Side-chain substitutions in a nanobody directed at a Micromonospora flavin reductase

The target was a flavin reductase from Micromonospora, or possibly one domain of it: MRRPHLPLRPLWICAACARPWPCGEARVDLVRRYADDPAGLAGHLAGLLREATTDLDWICPEPPDPATIRRRFLGWSERMRHG

The starting binder was a nanobody (VHH): EVQLVESGGGLVQPGGSLRLSCAASGRTSGINLLAWYRQAPGKGRELVAGINSRGIPRYADSVKGRFTISRDNAKNTLYLQMNSLRPEDTAVYYCVAKFDFPGPDPFVPFTLKPYWGQGTLVTVSS

The predicted pose of the binder on its target:
């Protein structure tokens, strides 16, 4: 994809493909961008998780499950290191 | 389905005011966010202001104190009062409605995309 796969806040859908962010393309882009800095990636994603939690708490009638949103933002990156 | 019909855009001098309207019709129950986004030439869409189902508004920092979002539930209409307009406010303004995904999971597949209006152009120029 030539368009950047960035989050469209506060919806947290991908601005390019409309799938929940981070979409597959965003994940690939992030891994590439942080290829030599896995701690930096983890820190960046933790910051985005905090912002997304605030946005989605505002939008959703019920707060998102904390474990589920943590897995959405952080869980995929750890699995890729073991795969 | 829901339809969103925007109006109120136009050409205005810096310091001027405009009021945008977005009439929602059709199946309007279950909307959990009504919002205005804007897109300037060559830029991505950005949130301007939104109002959730509890009536709590949120504004982009760049418009706080100048813009006011409101809704009229009886008319299913969203408004954006834009005061003290600046050239950097020039953009196509889009109304958006996002429907509720019941349950706790923000990963619900996005089979119900937000509904977007076609946009109304606001030009702020001398």
């Amino acid at each position: 994809m030539r368009r950047p796969h960035l989050p469209l806040r506060p919806l947290w859908i991908c601005a390019a493909c409309a799938r929940p962010w981070p979409c597959g393309e965003a994940r690939v882009d992030l891994v590439r961008r942080y290829a030599d800095d896995p701690a930096g990636l983890a820190g960046h994603l933790a910051g985005l998780l905090r912002e997304a939690t605030t946005d989605l708490d505002w939008i959703c009638p019920e707060p998102p499950d904390p474990a589920t949103i943590r897995r959405r933002f952080l869980g995929w990156s750890e699995r890729m290191r073991h795969g | 389905e829901v339809q969103l019909v925007e109006s109120g855009g136009g050409l205005v001098q810096p310091g001027g005011s405009l009021r945008l309207s977005c009439a929602a019709s059709g199946r309007t129950s279950g909307i959990n966010l009504l919002a205005w986004y804007r897109q300037a030439p060559g830029k991505g869409r950005e949130l301007v202001a939104g109002i959730n189902s509890r009536g709590i508004p949120r504004y982009a920092d760049s418009v706080k104190g100048r813009f006011t979002i409101s809704r009229d539930n009886a008319k299913n209409t969203l408004y954006l009062q834009m005061n003290s307009l600046r050239p950097e406010d020039t953009a196509v303004y889009y109304c958006v409605a996002k429907f509720d995904f019941p349950g706790p999971d923000p990963f619900v597949p996005f089979t119900l995309k937000p509904y977007w209006g076609q946009g109304t152009l606001v030009t702020v120029s001398s």

The site comprised two neighbouring patches of the target. L8, P10, L11 and I13 formed one, met by the binder's framework residues Y37, L47 and W116 and by K98 and P114 of CDR3. The other ran from target D55 through the helical residues W58 and I59 to P61, and mainly faced CDR1 and CDR2. Numbering is sequential along each chain and follows no antibody scheme.

All structures and changes in binding described here were computed, and none was measured. Each mutant was made from, and compared with, the current lead, meaning the best design up to that point. Substitutions always refer to the binder.

1. D100->V + F107->H, both in CDR3, gave a large predicted loss. Binder D100 had rested against target P61, while F107 had no regular partner. The mutant could not be placed reliably on the target, so contacts did not explain the loss, and neither substitution could be blamed alone. The starting design remained the lead.

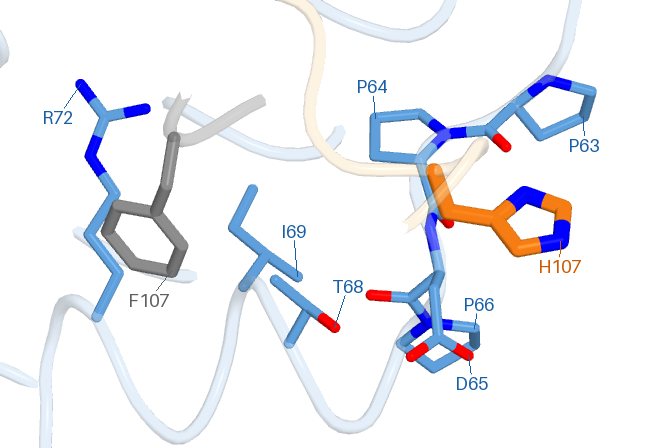
F107->H is shown with the mutant laid onto the earlier pose, the old side chain gray, the new one orange and target residues, including P64, T68, I69 and R72, blue. In every panel, a dashed line is a polar contact in that particular model; the text goes by what most predictions agree on, which may be fewer bonds.

2. F107->D + L112->F, again in CDR3, gave a large predicted gain and became the current lead. Neither old side chain had engaged the target consistently. Binder D107 now lay against target R71 and R72, forming a salt bridge with R71, and F112 covered target L11, L56, I59 and C60. An acid beside arginines and a ring on a nonpolar patch were both plausible contributors, but this mutant did not separate them.

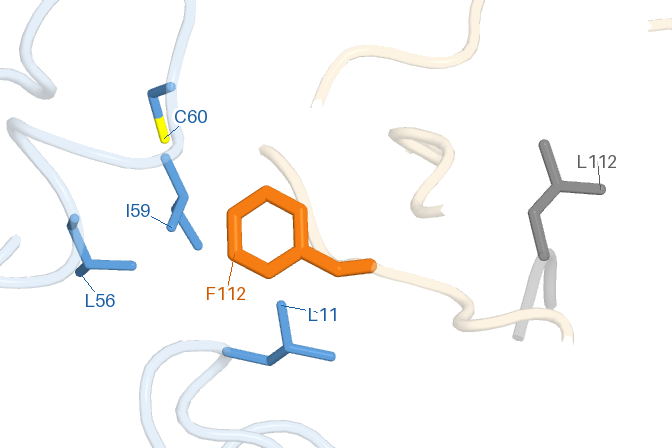
L112->F is shown among target L11, L56, I59 and C60, with the old binder laid onto the new pose.

3. R58->G in CDR2 left predicted binding about the same and was not kept. The arginine had paired with target D55 and leaned on target W58, which glycine only grazed. Binder L47 gained contact with that tryptophan, perhaps offsetting the missing side chain.

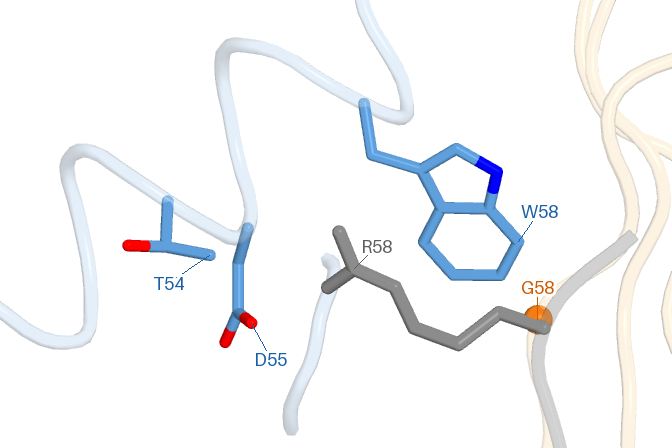
R58->G is shown beside target T54, D55 and W58.

4. With I51->V in CDR2, the modelled interface neither improved nor deteriorated, and the lead stood. Both side chains made only marginal contact with target W58, so removing one carbon presumably changed little that the target encountered.

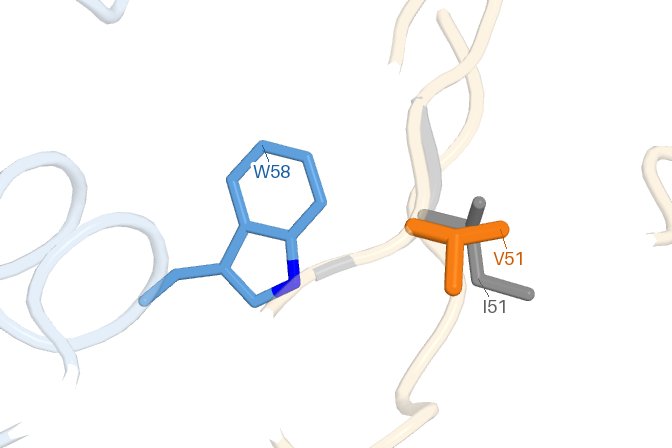
I51->V is shown near target W58.

5. K98->A, at the base of CDR3, was predicted to strengthen binding and was carried forward. Lysine had touched target L11 and I59 and hydrogen-bonded to the I59 backbone, whereas alanine kept only L11. Binder L33, F110 and T111 gained contacts with target P10, P61 and P20, respectively, although binder N32 and R54 lost some. Removing a long, charged side chain from nonpolar surroundings may have been worth more than its hydrogen bond.

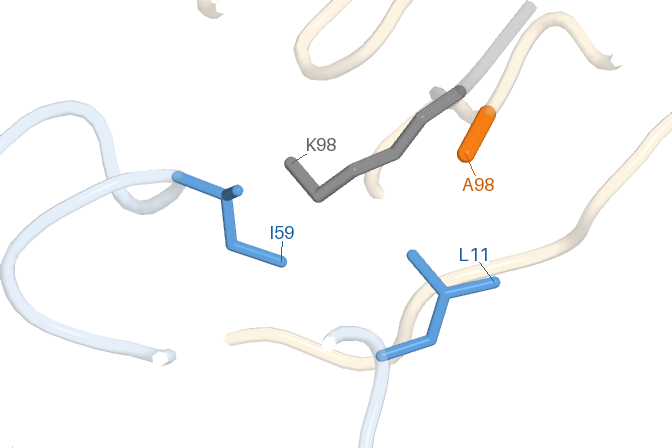
K98->A is shown with target L11 and I59.

6. F112->L, a reversion in CDR3, made no appreciable difference to the prediction, so phenylalanine stayed. Leucine now reached target L11, I59 and C60, missing only L56. The ring therefore seemed dispensable, which pointed to position 107 as the likelier source of the gain in mutant 2, although the background had since changed.

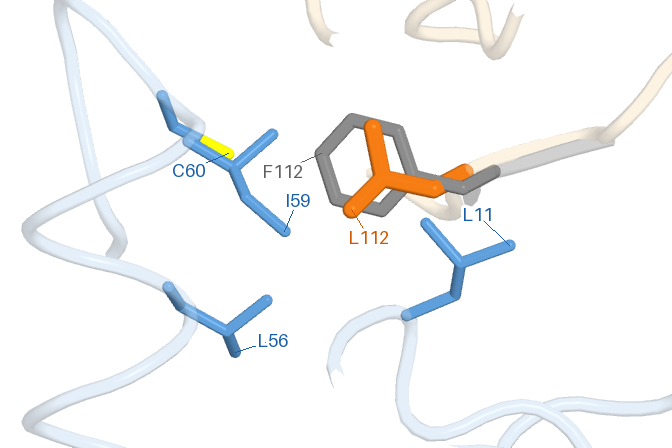
F112->L is shown against target L11, L56, I59 and C60.

7. The modelled interface deteriorated with G50->F in CDR2, which was discarded. Glycine had scarcely reached target W58. Phenylalanine contacted both W58 and P10, but binder L33 lost its contact with the tryptophan, and binder R54 and I56 lost their hydrogen bonds to it. The added bulk probably displaced a better arrangement.

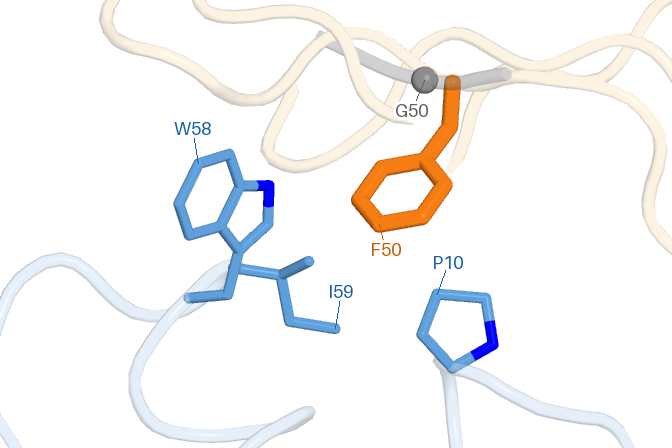
G50->F is shown beside target P10, W58 and I59.

8. R54->W + R58->W in CDR2 was predicted to be neutral and was not adopted. The arginines had hydrogen-bonded to the backbones of target W58 and T54, respectively. Both bonds disappeared, but the new ring at binder position 54 met target P61, and that at position 58 stayed against target W58. Nonpolar contact may have balanced the polar losses.

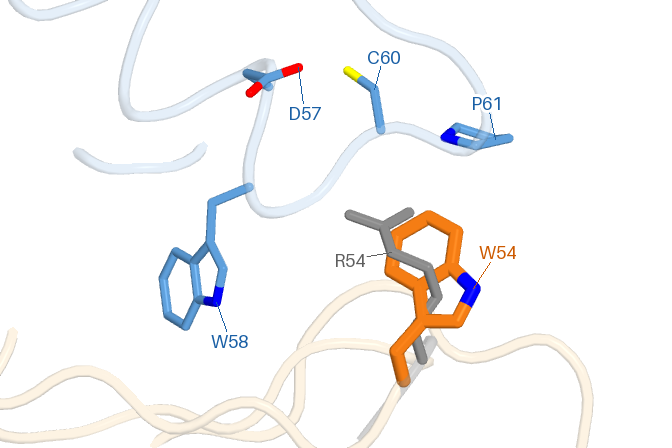
R54->W is shown with target D57, W58, C60 and P61.

9. F112->P in CDR3 made the nanobody less likely to bind, by the model, and was dropped. Proline retained none of phenylalanine's contacts with target L11, L56, I59 and C60. Binder A98 also left target L11, and binder F110 left C60 and P61. Since leucine had been tolerated, proline's short reach or constrained backbone was the likely cause.

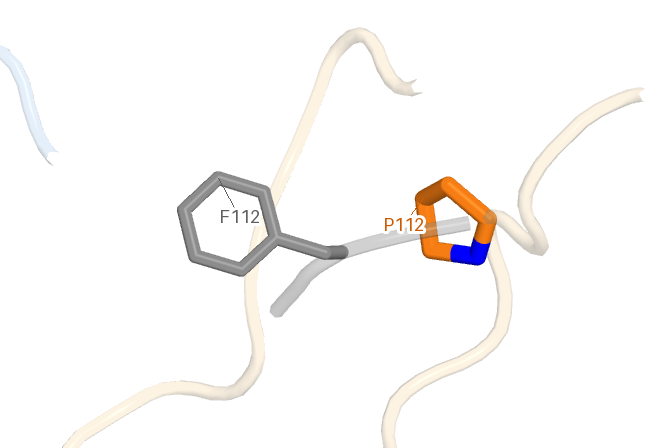
F112->P is shown with the old binder laid onto the new pose and no target residue near enough to draw.

10. A98->Y in CDR3 was predicted to weaken binding greatly, and alanine was retained. Tyrosine still touched target L11, but binder P114 lost that residue and binder F112 lost target C60. Gains elsewhere, including a salt bridge from binder R58 to target D55, did not compensate. The position appeared to have too little room for a ring.

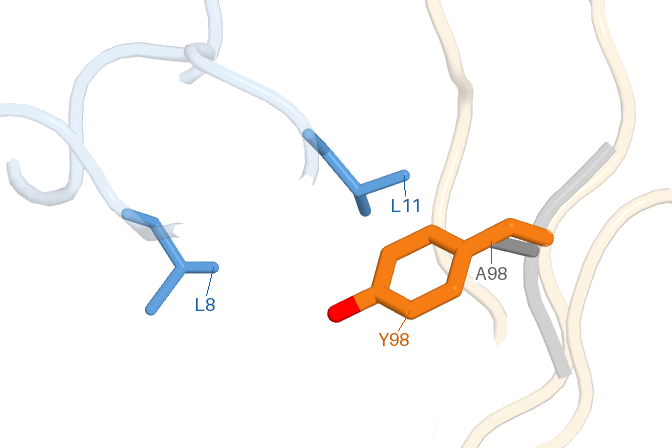
A98->Y is shown near target L8 and L11.

11. Predicted binding held level after R54->S in CDR2, leaving the lead unchanged. Serine gave up arginine's hydrogen bond to the target W58 backbone and found no lasting replacement, while contacts elsewhere shifted both ways. As in mutant 8, that bond appeared expendable.

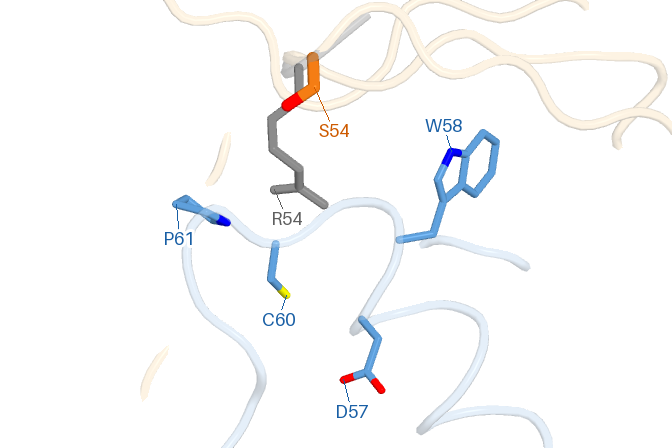
R54->S is shown beside target D57, W58, C60 and P61.

12. D107->Q in CDR3 brought neither a predicted gain nor a loss, and aspartate stayed. Glutamine remained against target R71, without the salt bridge or the R72 contact. A negative charge thus seemed unnecessary, and a neutral polar side chain able to lie along the arginine may have sufficed.

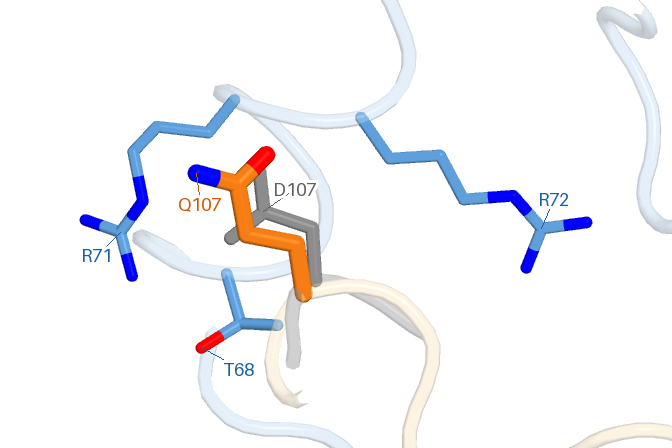
D107->Q is shown with target T68, R71 and R72.

13. I56->Y in CDR2 had essentially no effect on modelled binding and was not kept. Both residues hydrogen-bonded to target W58 through their own backbone, which probably explained why so different a side chain was accepted.

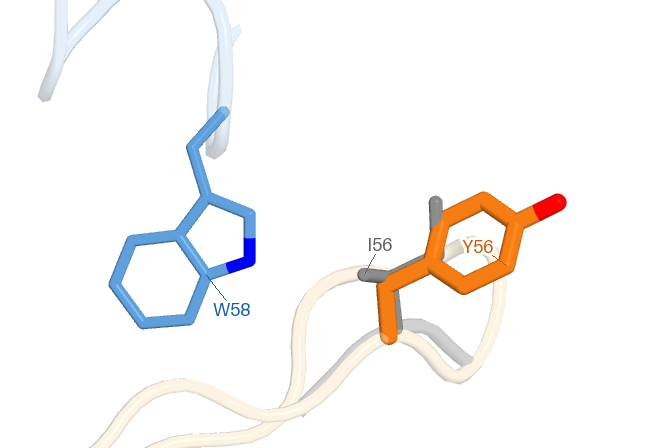
I56->Y is shown next to target W58.

14. R54->K in CDR2 was about as likely to bind as the current lead, by the model, and did not replace it. Lysine preserved the charge but lost the hydrogen bond to the target W58 backbone. With tryptophan and serine also tolerated, this side chain seemed to contribute little.

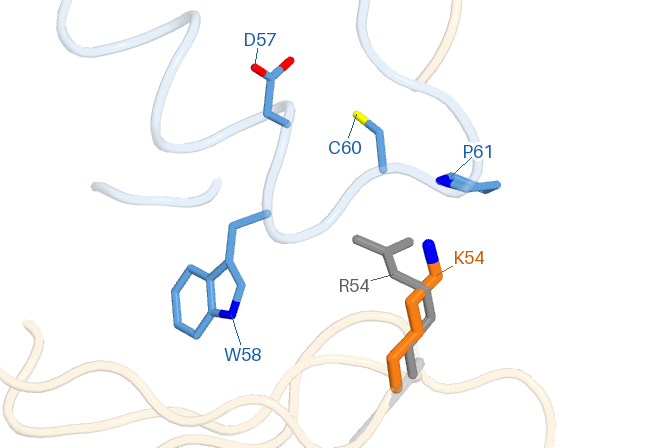
R54->K is shown near target D57, W58, C60 and P61.

15. N52->F in CDR2 produced a predicted loss and was set aside. Asparagine had both rested on target W58 and hydrogen-bonded to its backbone. Phenylalanine instead met target P10 and I59, while binder L33 lost P10, W58 and I59. The ring apparently intruded on surface that the CDR1 leucine had already covered well.

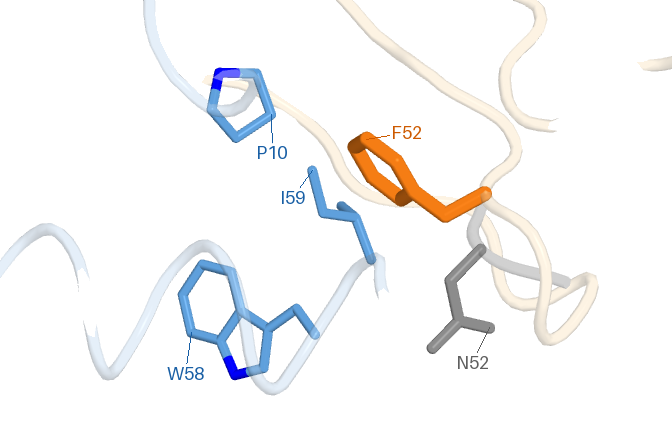
N52->F is shown among target P10, W58 and I59.

16. The modelled interface improved with D100->K in CDR3, and this mutant became the current lead. Neither aspartate nor lysine held a consistent target contact in this background, so direct interactions did not explain the result. Elsewhere, binder L33 gained target L11, P104 gained P20 and R54 bonded to the P61 backbone, while binder D107 and F110 gave up contacts with target R72 and P61. An indirect effect on the loop was possible.

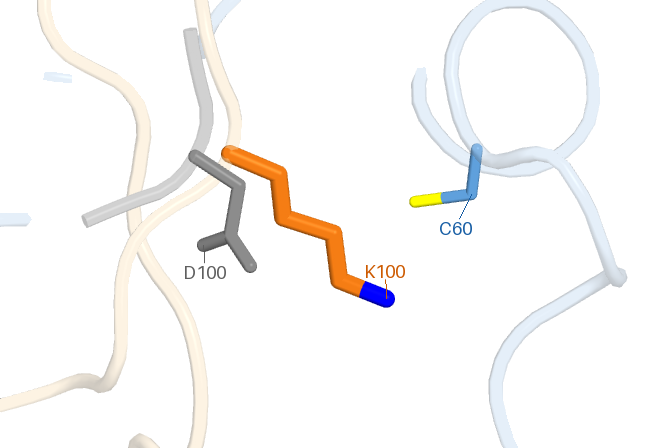
D100->K is shown near target C60.

17. A98->L in CDR3 was predicted to weaken binding and was rejected. Leucine touched target L11 as alanine had, but binder L33 lost L11, F110 lost target L56 and R54 lost its bond to target P61. Lysine, tyrosine and leucine had all fared worse than alanine, suggesting that size mattered here whatever the polarity.

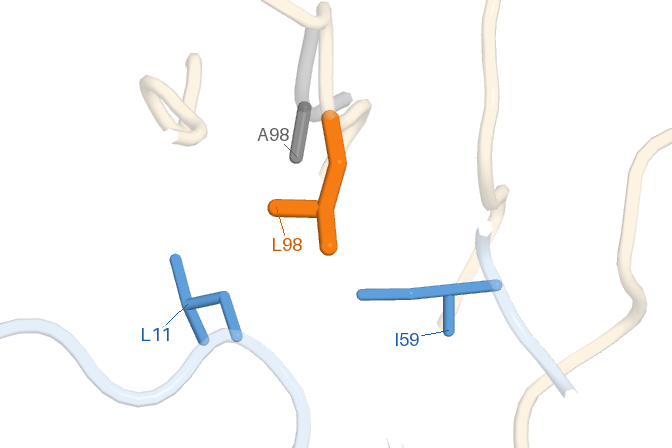
A98->L is shown with target L11 and I59.

18. P104->D in CDR3 left the prediction essentially unchanged, and proline was retained. Its contact with target P20 vanished, and aspartate formed no other. That contact had come and gone among earlier mutants regardless of outcome, consistent with a peripheral role.

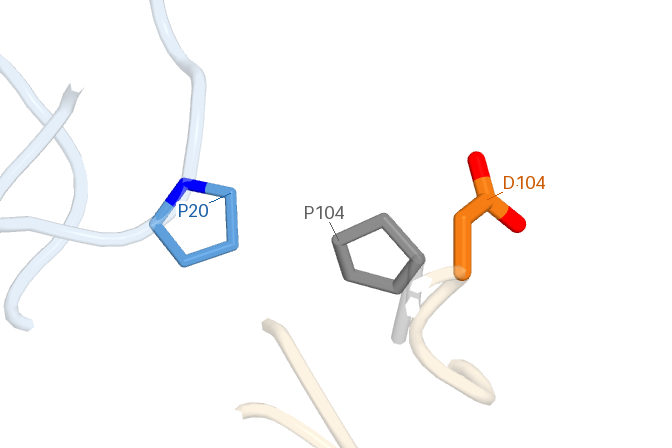
P104->D is shown beside target P20.

19. T111->S + P114->H in CDR3 resulted in a predicted loss and was not carried forward. Serine, like threonine, only brushed target I13 and P20. Histidine kept proline's contact with target I13 but not L11. Binder N32 also lost its hydrogen bond to the target I59 backbone, and binder F112 exchanged target C60 for L56. Position 114 was the more suggestive change, although neither substitution was tested alone.

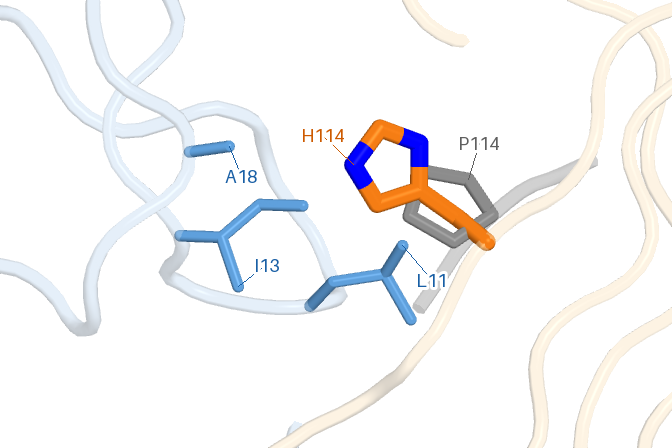
P114->H is shown with target L11, I13 and A18.

The best design overall was mutant 16, which carried K98->A + D100->K + F107->D + L112->F. It showed a large predicted gain over the start, and its interface was modelled with confidence.

Its sequence was: EVQLVESGGGLVQPGGSLRLSCAASGRTSGINLLAWYRQAPGKGRELVAGINSRGIPRYADSVKGRFTISRDNAKNTLYLQMNSLRPEDTAVYYCVAAFKFPGPDPDVPFTFKPYWGQGTLVTVSS

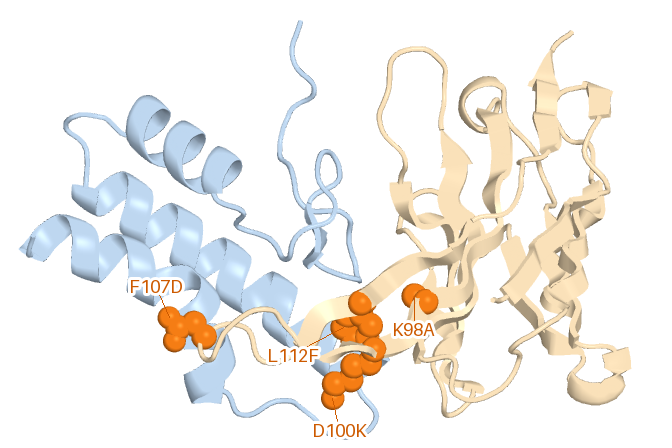
The whole final complex is shown with the target pale blue, the binder pale orange and the side chains that differ from the start as orange spheres.

Taken together, the predictions favored a binder that covered the target's nonpolar P10, L11, W58, I59 and C60 without crowding them. Binder L33 spanned both patches, with the small G50 and the hydrogen-bonding N52 beside target W58. Framework Y37, L47 and W116 held the stretch from target L8 to P10, and binder V108, P109 and F110 extended the interface towards target T68, I69 and R72. These framework and CDR3 residues, like L33, were never varied, so their importance was inferred from contacts alone.

Within CDR3, the predictions favored a small residue at 98 and a substantial hydrophobic one, phenylalanine or leucine, at 112. Aspartate or glutamine served at 107 beside target R71, with aspartate also reaching target R79 in the final model. Lysine was preferred to aspartate at 100 for reasons that remained unclear, and proline at 114 was tentatively worth keeping. Binder positions 51, 54, 56, 58 and 104 accepted the substitutions tried without benefit. The changes to avoid, by the model, were bulky side chains at 50, 52 or 98 and proline at 112, each of which cost neighbouring binder residues some of their hold on the target.